# Nanobody variants against a Rhizobium helix-turn-helix domain-containing protein

The target is a helix-turn-helix domain-containing protein from Rhizobium.

Target sequence: MVSGKRIALAPIEMRILRFLFEKQGQIGTREQLIEGVWPDPHAVESRTVDVHIGRLRRAFAGLRNLRIRTAYGAGYALDTTIVLPMS

Starting nanobody, numbered sequentially along the chain: QVQLQESGGGLVQPGSSLRLSCAASGFPDSPYTDHWVRQAPGKGPEWVSSINSKGNIINYATSVKGRFSISRDNPSKTLYLQMNSLRPEDSAVYYCARIDLIDVPGNIYIEFYRGQGTQVTVSS

This is the structural model for those sequences.
Amino acid sequence: MVSGKRIALAPIEMRILRFLFEKQGQIGTREQLIEGVWPDPHAVESRTVDVHIGRLRRAFAGLRNLRIRTAYGAGYALDTTIVLPMS
Amino acid sequence: QVQLQESGGGLVQPGSSLRLSCAASGFPDSPYTDHWVRQAPGKGPEWVSSINSKGNIINYATSVKGRFSISRDNPSKTLYLQMNSLRPEDSAVYYCARIDLIDVPGNIYIEFYRGQGTQVTVSS
């Protein structure tokens, strides 16, 4: 194991993380996140996604190999950085 | 105990093919995503391709799409990268990596693993 982290998340944040994890670095639009994560997409405003992304970012604080990237105008992606050996 | 071990790199001419292998051992039974990442001298890591543990979600970086093919043989626990039409800009150390997403009550464990790498050099 190069690194491991236990992260306490509420159910919606867990679902967002899994959704973006399965996108494997591709952008998940706010619309895709709403449709894929919330049980009732019609009851969810776009900015609700942004609030939950903010909570995920705070949960990832201090991690160097895991980051949520904002693609302005499009959505969010989960970036993973594999730390490479120095020698 | 947990290991990822790459093999199959080498020195080849432009337009050649290579197949990289990554043997996985000692991993728990959990959902994961396997990745190929490469690093050229003086550059940061570049993600190349990924495949989930079921094998039904596959992605490629734009720079390799159409030339590289990722696959997995689950019985042998081996990840592959078939690299065709190799170019000098594909020269790098190639690493296989695994990201495990482990659900426990009220929490998620995210674990990152990486092999030692295999060198691919494409030169005329």
């Amino acid at each position: 194991m190069v690194s491991g982290k236990r992260i306490a998340l509420a159910p919606i944040e867990m679902r967002i993380l899994r959704f973006l994890f399965e996108k494997q670095g591709q952008i998940g639009t706010r619309e895709q996140l709403i449709e894929g994560v919330w049980p009732d997409p019609h009851a969810v405003e776009s900015r609700t996604v942004d609030v939950h992304i903010g909570r995920l970012r705070r949960a990832f604080a201090g991690l160097r190999n895991l980051r949520i990237r904002t693609a302005y105008g499009a959505g969010y992606a989960l970036d993973t950085t594999i730390v490479l050996p120095m020698s | 105990q947990v290991q990822l071990q790459e093999s199959g790199g080498g020195l080849v001419q432009p337009g050649s093919s290579l197949r990289l292998s990554c043997a996985a051992s000692g991993f728990p039974d959990s959902p994961y995503t396997d990745h190929w990442v490469r690093q050229a001298p003086g550059k940061g890591p570049e993600w190349v391709s990924s495949i989930n543990s079921k094998g039904n979600i596959i992605n490629y970086a734009t720079s390799v799409k159409g030339r590289f093919s990722i696959s997995r043989d689950n019985p042998s626990k081996t990840l592959y990268l078939q690299m065709n039409s190799l170019r000098p800009e594909d020269s790098a150390v190639y690493y296989c990596a695994r990201i495990d997403l482990i659900d426990v009550p009220g929490n998620i464990y995210i674990e990152f693993y990486r092999g030692q790498g295999t060198q691919v050099t494409v030169s005329s």

All structures and outcomes here are computed, not measured, and real binding may differ.

## Thr33 to Ser and Ile99 to Leu

Predicted affinity following Thr33 to Ser and Ile99 to Leu is about unchanged from the starting design, which remains the baseline. In CDR1, serine lacks threonine's methyl group and only grazes target Phe21 and Gln24. In CDR3, leucine keeps isoleucine's contacts with target Phe21 and Thr80, which may preserve enough hydrophobic cover.

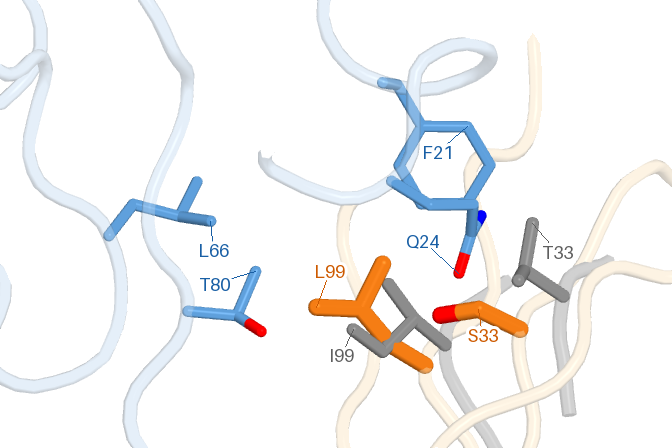
Ile99 to Leu and Thr33 to Ser, with old side chains gray, new ones orange, and target Phe21, Gln24 and Thr80 blue. Only one of the repeated predictions is pictured each time, with dashes for its possible hydrogen bonds; the text counts only contacts that most of the models share.

## Phe112 to Met and Tyr113 to Phe

With the CDR3 mutations Phe112 to Met and Tyr113 to Phe, the nanobody is expected to bind about as strongly as the baseline. Met112 keeps a backbone hydrogen bond to target Ser3, loses that to Val2, and trades Leu66 for Ile82. Phe113 loosens against target Met1. New backbone pairing between binder Gly106 and target Leu9 may compensate.

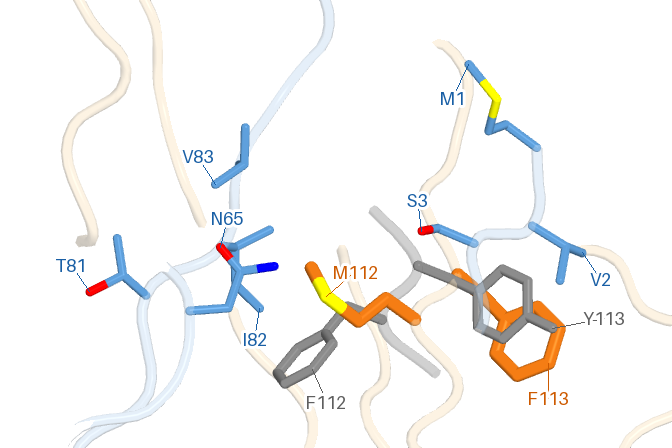
Phe112 to Met and Tyr113 to Phe, near target Met1, Val2, Ser3, Asn65 and Ile82.

## Ile57 to Leu and Ile110 to Trp

With Ile57 to Leu and Ile110 to Trp in place, predicted binding falls. In the baseline, Ile57 in CDR2 rests against target Gln24, and Ile110 in CDR3 against target Ile7 and Leu66. Tryptophan may be too bulky there, but the complex cannot be modelled reliably, leaving the cause open.

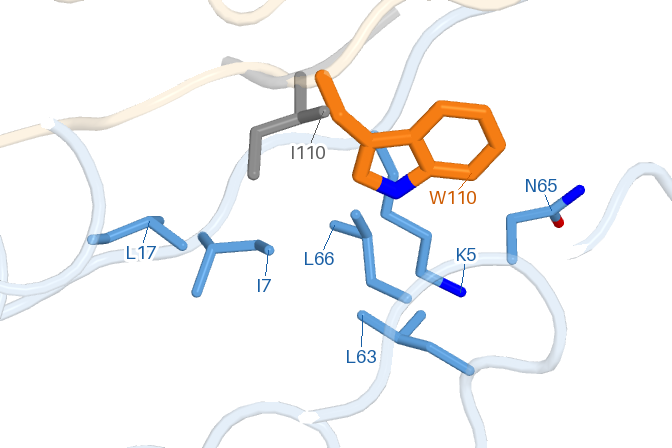
Ile110 to Trp, among target Lys5, Ile7, Leu17 and Leu66.

## Ile57 to Thr and Ile99 to His

For Ile57 to Thr with Ile99 to His, the prediction is weaker binding than the baseline. Both mutations add polarity where isoleucines met the target, at Gln24 and at Phe21 and Thr80 respectively. Lost hydrophobic contact is plausible, though no dependable binding geometry emerges to show it.

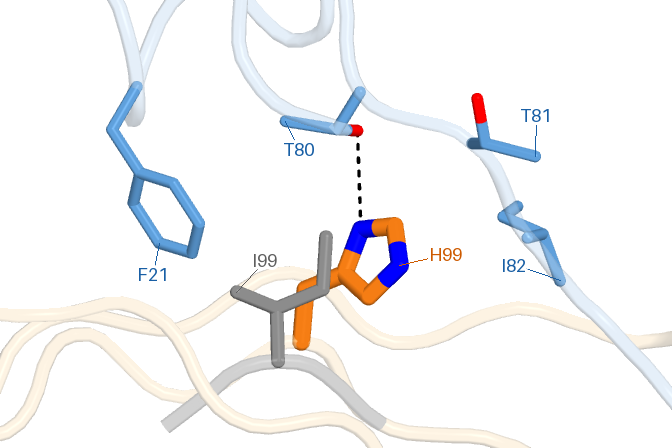
Ile99 to His, beside target Phe21, Thr80, Thr81 and Ile82.

## Ile108 to Val and Phe112 to Tyr

Modelled binding under Ile108 to Val and Phe112 to Tyr is essentially preserved. The shorter Val108 loses target Met14 but retains Leu9, Leu17 and the backbone bond to Ile7. Tyr112 gives up target Ser3 and Leu66 while gaining a hydrogen bond to the Asn65 backbone. These conservative CDR3 changes appear tolerated but are not adopted.

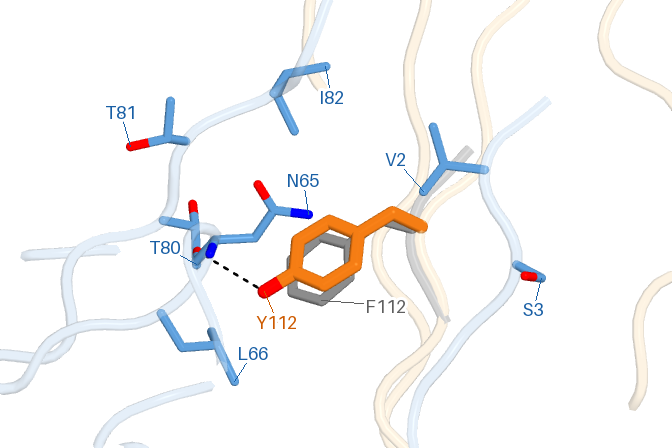
Phe112 to Tyr, near target Val2, Ser3, Asn65 and Leu66.

## Thr33 to Ile and Ser50 to Asp

The variant with Thr33 to Ile and Ser50 to Asp, modelled with the target, appears a far stronger binder. Ile33 offers target Phe21 and Gln24 a larger nonpolar surface than threonine did. Asp50 in CDR2 hydrogen-bonds to target Gln24, as serine did, and now also lies against it, while binder Asn52 gains a hydrogen bond to the same residue. A closer fit around this glutamine may explain the gain, though neither mutation is isolated. Both enter the baseline.

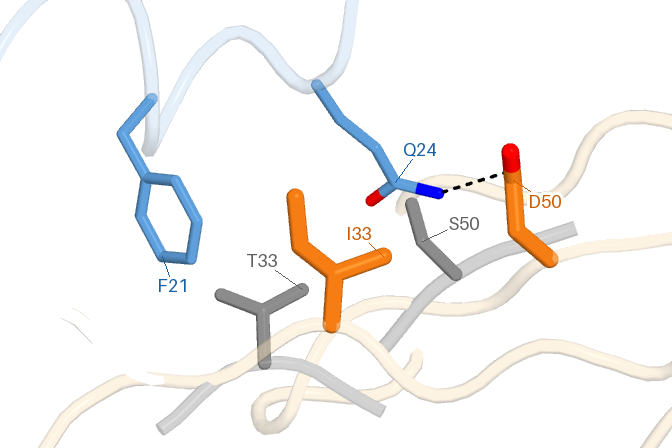
Thr33 to Ile and Ser50 to Asp, beside target Phe21 and Gln24.

## Asn52 to Tyr and Phe112 to Tyr

Computed affinity following Asn52 to Tyr and Phe112 to Tyr turns out far lower. Tyr52 touches target Gln24 but loses the hydrogen bond. Tyr112 reaches target Leu84, while framework residues Val37, Gln39 and Tyr95 lose their hold on target Ile82 and Leu84. Since Tyr112 was tolerated earlier, albeit in another background, position 52 is the likelier cause.

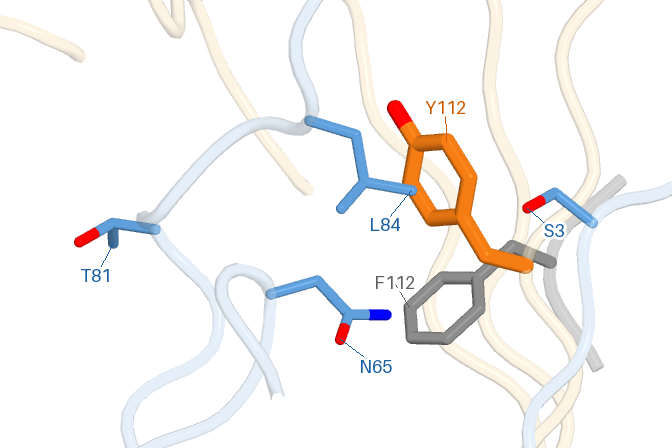
Phe112 to Tyr, near target Ser3, Asn65, Thr81 and Leu84.

## Val104 to Leu

If Val104 is mutated to Leu, the nanobody is predicted to bind about as strongly. Either side chain at this CDR3 position only brushes target Met14, so the extra carbon probably buries little surface. The baseline keeps valine.

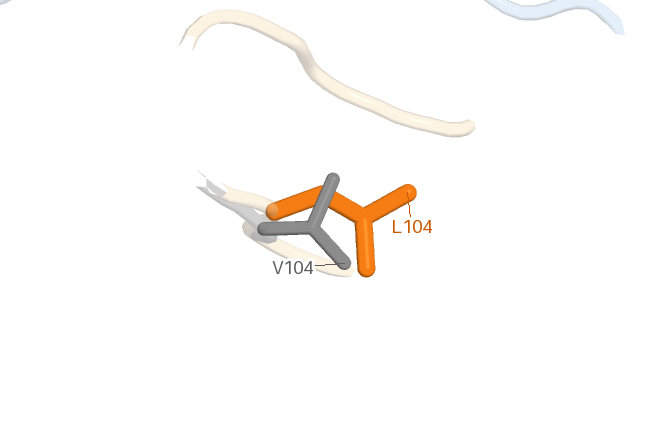
Val104 to Leu, with no target residue close enough to draw.

## Ile108 to Ser and Glu111 to Asn

With Ile108 to Ser and Glu111 to Asn in place, predicted binding stays roughly level. Ser108 exchanges target Leu9 and Leu17 for Met14 and keeps the backbone bond to Ile7, suggesting that the main chain matters more than the side chain here. Binder residue 111 makes only glancing contact in either form.

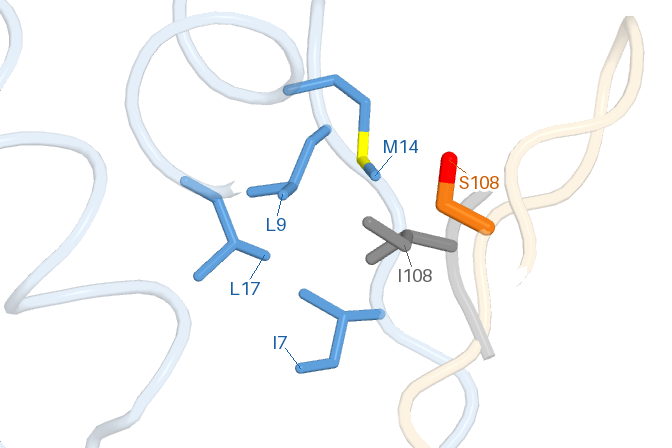
Ile108 to Ser, among target Ile7, Leu9, Met14 and Leu17.

## Tyr109 to Glu

Binding under Tyr109 to Glu is predicted to be preserved. The CDR3 tyrosine lies against target Arg6, whereas glutamate forms a salt bridge with it. An aromatic ring and a carboxylate can both suit arginine, and the exchange seems about even. Tyr109 stays in the baseline.

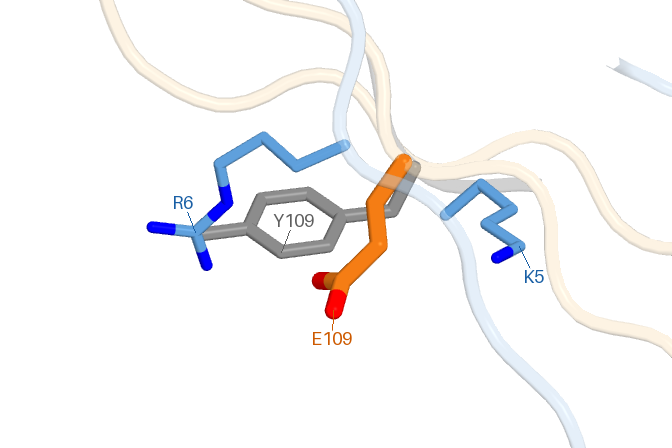
Tyr109 to Glu, beside target Lys5 and Arg6.

## Asp50 to Thr and Asn59 to Tyr

The CDR2 mutations Asp50 to Thr and Asn59 to Tyr weaken predicted binding relative to the baseline. Thr50 loses the hydrogen bond to target Gln24, and Tyr59, despite its size, only skims target Gln24 to Gln26. Framework contacts with target Ile82 and Leu84 are also lost. Removing aspartate probably contributes, as Asn59 had little contact to lose.

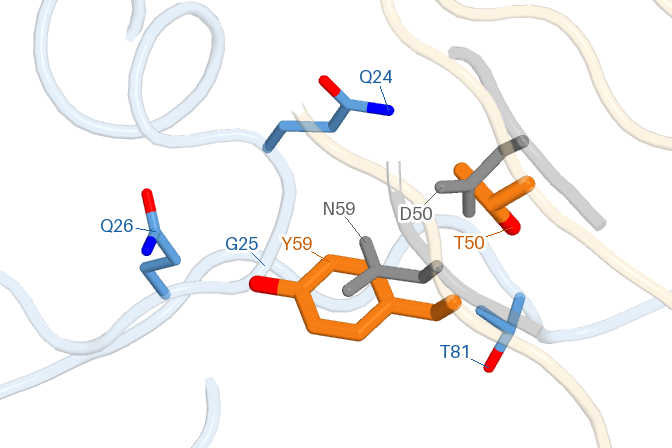
Asn59 to Tyr and Asp50 to Thr, near target Gln24, Gly25, Gln26 and Thr81.

## Asp50 to Tyr and Ile102 to Asp

Modelled in the complex, the design with Asp50 to Tyr and Ile102 to Asp appears a weaker binder. Tyr50 bonds to the backbone of target Gln24 and reaches Thr81, while binder residue 102 loses its faint contact with target Arg18. Framework contacts with target Ile82 and Leu84 again drop away, suggesting that the interface reseats less favorably without Asp50.

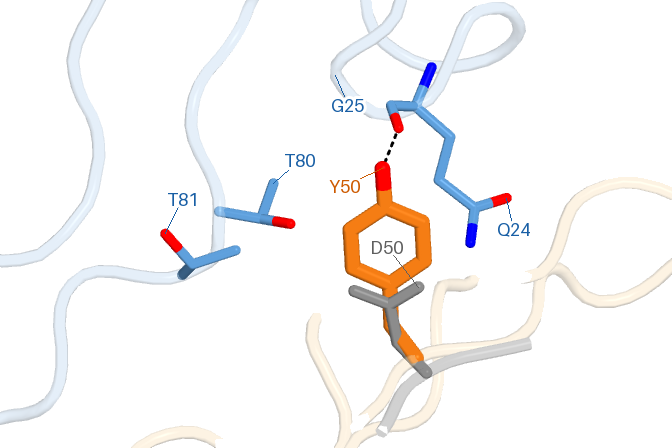
Asp50 to Tyr, near target Gln24, Gly25, Thr80 and Thr81.

## Tyr32 to His and Ile110 to Gln

Predicted affinity after Tyr32 to His and Ile110 to Gln is lower. Residue 32 in CDR1 scarcely meets target Phe21 either way. Gln110 keeps the backbone bond to target Lys5 and the contact with Leu66, but loses Ile7. A polar amide probably suits these aliphatic neighbors less well than isoleucine does.

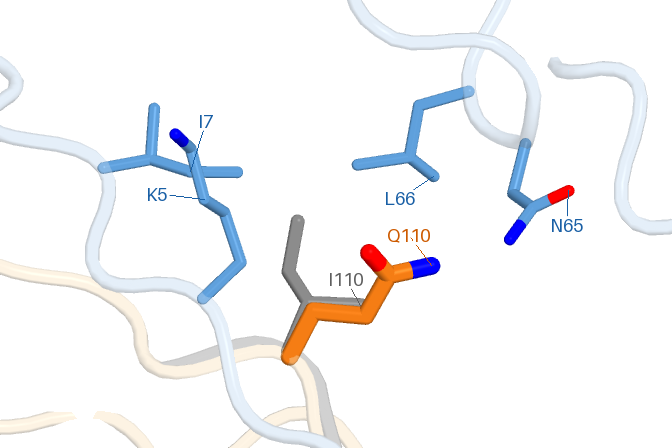
Ile110 to Gln, among target Lys5, Ile7, Asn65 and Leu66.

## Tyr113 to Lys

If Tyr113 is mutated to Lys, the nanobody is expected to bind more strongly. Both side chains lie against target Val2, so the local contacts do not explain the gain. Elsewhere, binder Pro31, Ile57 and Asn107 pick up target Glu22, Lys23 and Ala8 respectively, which may reflect better overall seating. Lys113 joins the baseline.

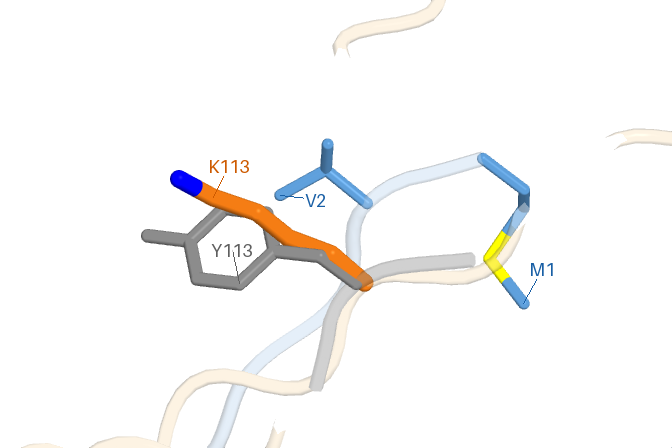
Tyr113 to Lys, beside target Met1 and Val2.

## Asp50 to Leu and Leu101 to Trp

With Asp50 to Leu and Leu101 to Trp in place, modelled binding falls sharply. The Leu50 side chain cannot hydrogen-bond to target Gln24. Trp101 in CDR3 still covers target Leu17, Arg18 and Phe21, but the backbone hydrogen bond to Arg18 is gone, as is the bond from binder His35 to target Thr80. Either mutation could be responsible.

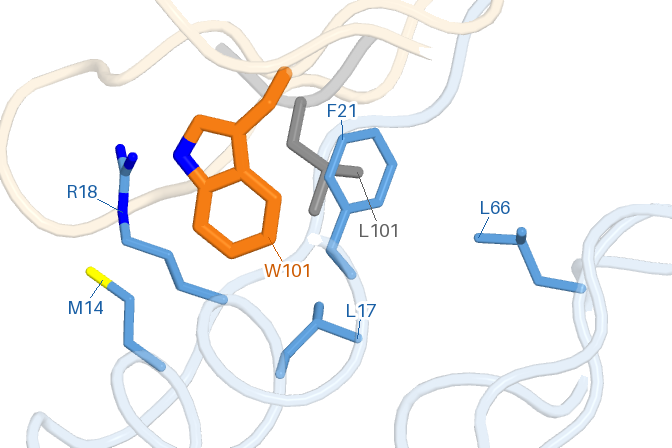
Leu101 to Trp, among target Met14, Leu17, Arg18 and Phe21.

## Ala97 to Tyr and Asn107 to Gly

For the CDR3 mutations Ala97 to Tyr and Asn107 to Gly, the prediction is improved binding. Where alanine touched target Ile82, the longer tyrosine hydrogen-bonds to target Asn65, and framework Val37 and Pro45 now meet target Val83. Gly107 gives up asparagine's close contacts with target Arg6 to Ala8, including a hydrogen bond, but may let the loop turn more easily. Their contributions cannot be separated, and both enter the baseline.

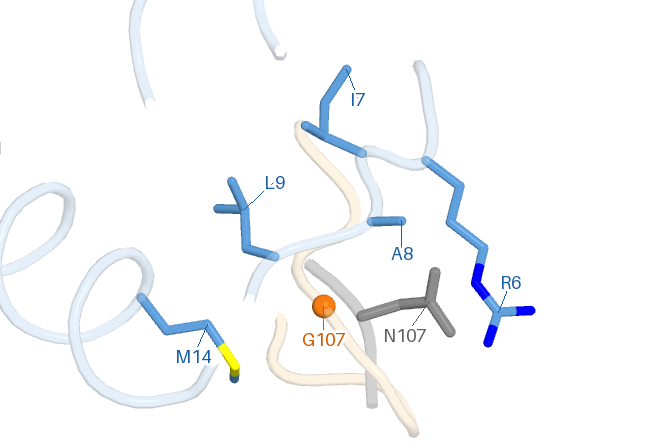
Asn107 to Gly, near target Arg6, Ile7, Ala8, Leu9 and Met14.

## Asp50 to Ser and Ile57 to Ser

Predicted binding under Asp50 to Ser and Ile57 to Ser is impaired. Ser57 adds a hydrogen bond to target Gln24, but binder residues 50 and 52 both lose theirs. The new bond apparently cannot replace the arrangement built around aspartate.

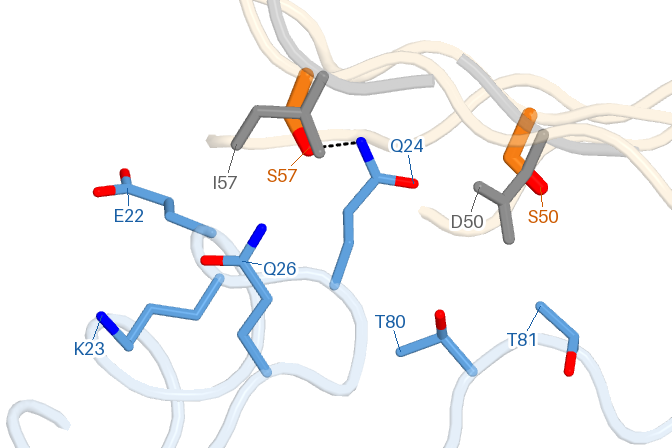
Ile57 to Ser and Asp50 to Ser, near target Lys23, Gln24, Gln26 and Thr81.

## Gly107 to Phe and Phe112 to Asp

The design with Gly107 to Phe and Phe112 to Asp is modelled as a far weaker binder. Phe107 gains contact with target Arg6. Asp112 hydrogen-bonds to target Ser3 and Asn65 but loses Gly4 and Leu66, and binder Tyr97 no longer bonds to target Asn65. A charge in place of the nonpolar ring is probably costly, although losing glycine's flexibility may also matter.

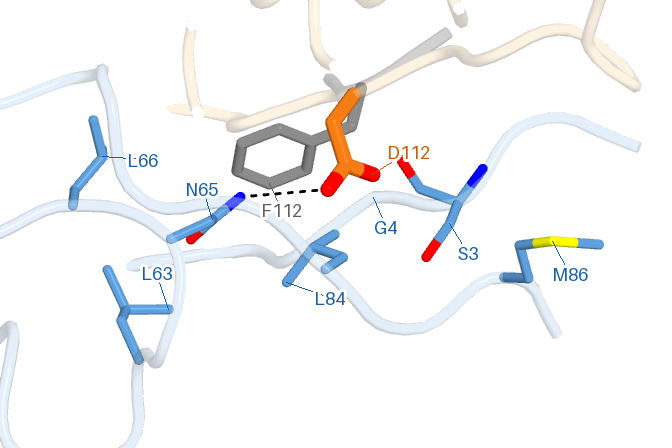
Phe112 to Asp, among target Ser3, Gly4, Asn65 and Leu66.

## Ile33 to Trp and Ile57 to Ser

Computed affinity following Ile33 to Trp and Ile57 to Ser turns out much lower. Trp33 keeps its contacts with target Phe21 and Gln24 and adds hydrogen bonds to both, yet binder residue 57 loses Gln24 altogether. Ser57 held that glutamine when paired with Ser50, so the bulky indole may be displacing CDR2. The baseline stands.

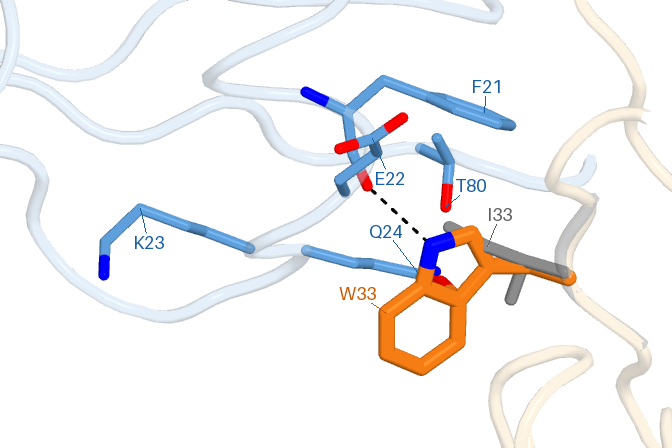
Ile33 to Trp, beside target Phe21, Glu22, Lys23, Gln24 and Thr80.

## The resulting design

The best design carries Thr33 to Ile, Ser50 to Asp, Ala97 to Tyr, Asn107 to Gly and Tyr113 to Lys. It is predicted to bind far better than the start, with a confidently modelled interface.

Sequence: QVQLQESGGGLVQPGSSLRLSCAASGFPDSPYIDHWVRQAPGKGPEWVSDINSKGNIINYATSVKGRFSISRDNPSKTLYLQMNSLRPEDSAVYYCYRIDLIDVPGGIYIEFKRGQGTQVTVSS

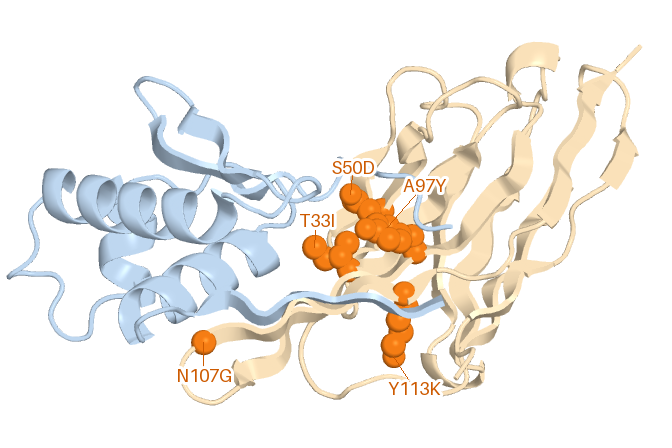
The whole complex, with the target pale blue, the nanobody pale orange and the side chains that differ from the start as orange spheres.

## What the target wants from a binder

The predictions favor a binder that surrounds target Gln24 with hydrogen bonds and covers target Phe21 with medium-sized aliphatic side chains. Binder Asp50, Asn52 and Ile57 serve the first role, and Ile33, Ile99 and Leu101 the second. Every design that replaces Asp50 or Ile57 fares worse, though always alongside another mutation.

Along target Ser3 to Leu9, the models favor backbone pairing with CDR3, supported by isoleucine at binder position 110 and a large, uncharged side chain at 112. Lysine is preferred to tyrosine at binder position 113, and Tyr97 and Gly107 are favored as a pair. Binder positions 104, 108, 109 and 111 tolerate the substitutions tried.

Judging from paired mutations, the binder should avoid bulky aromatics at 33, 50, 52, 101 and 110, polar side chains at 99 and 110, and a negative charge at 112.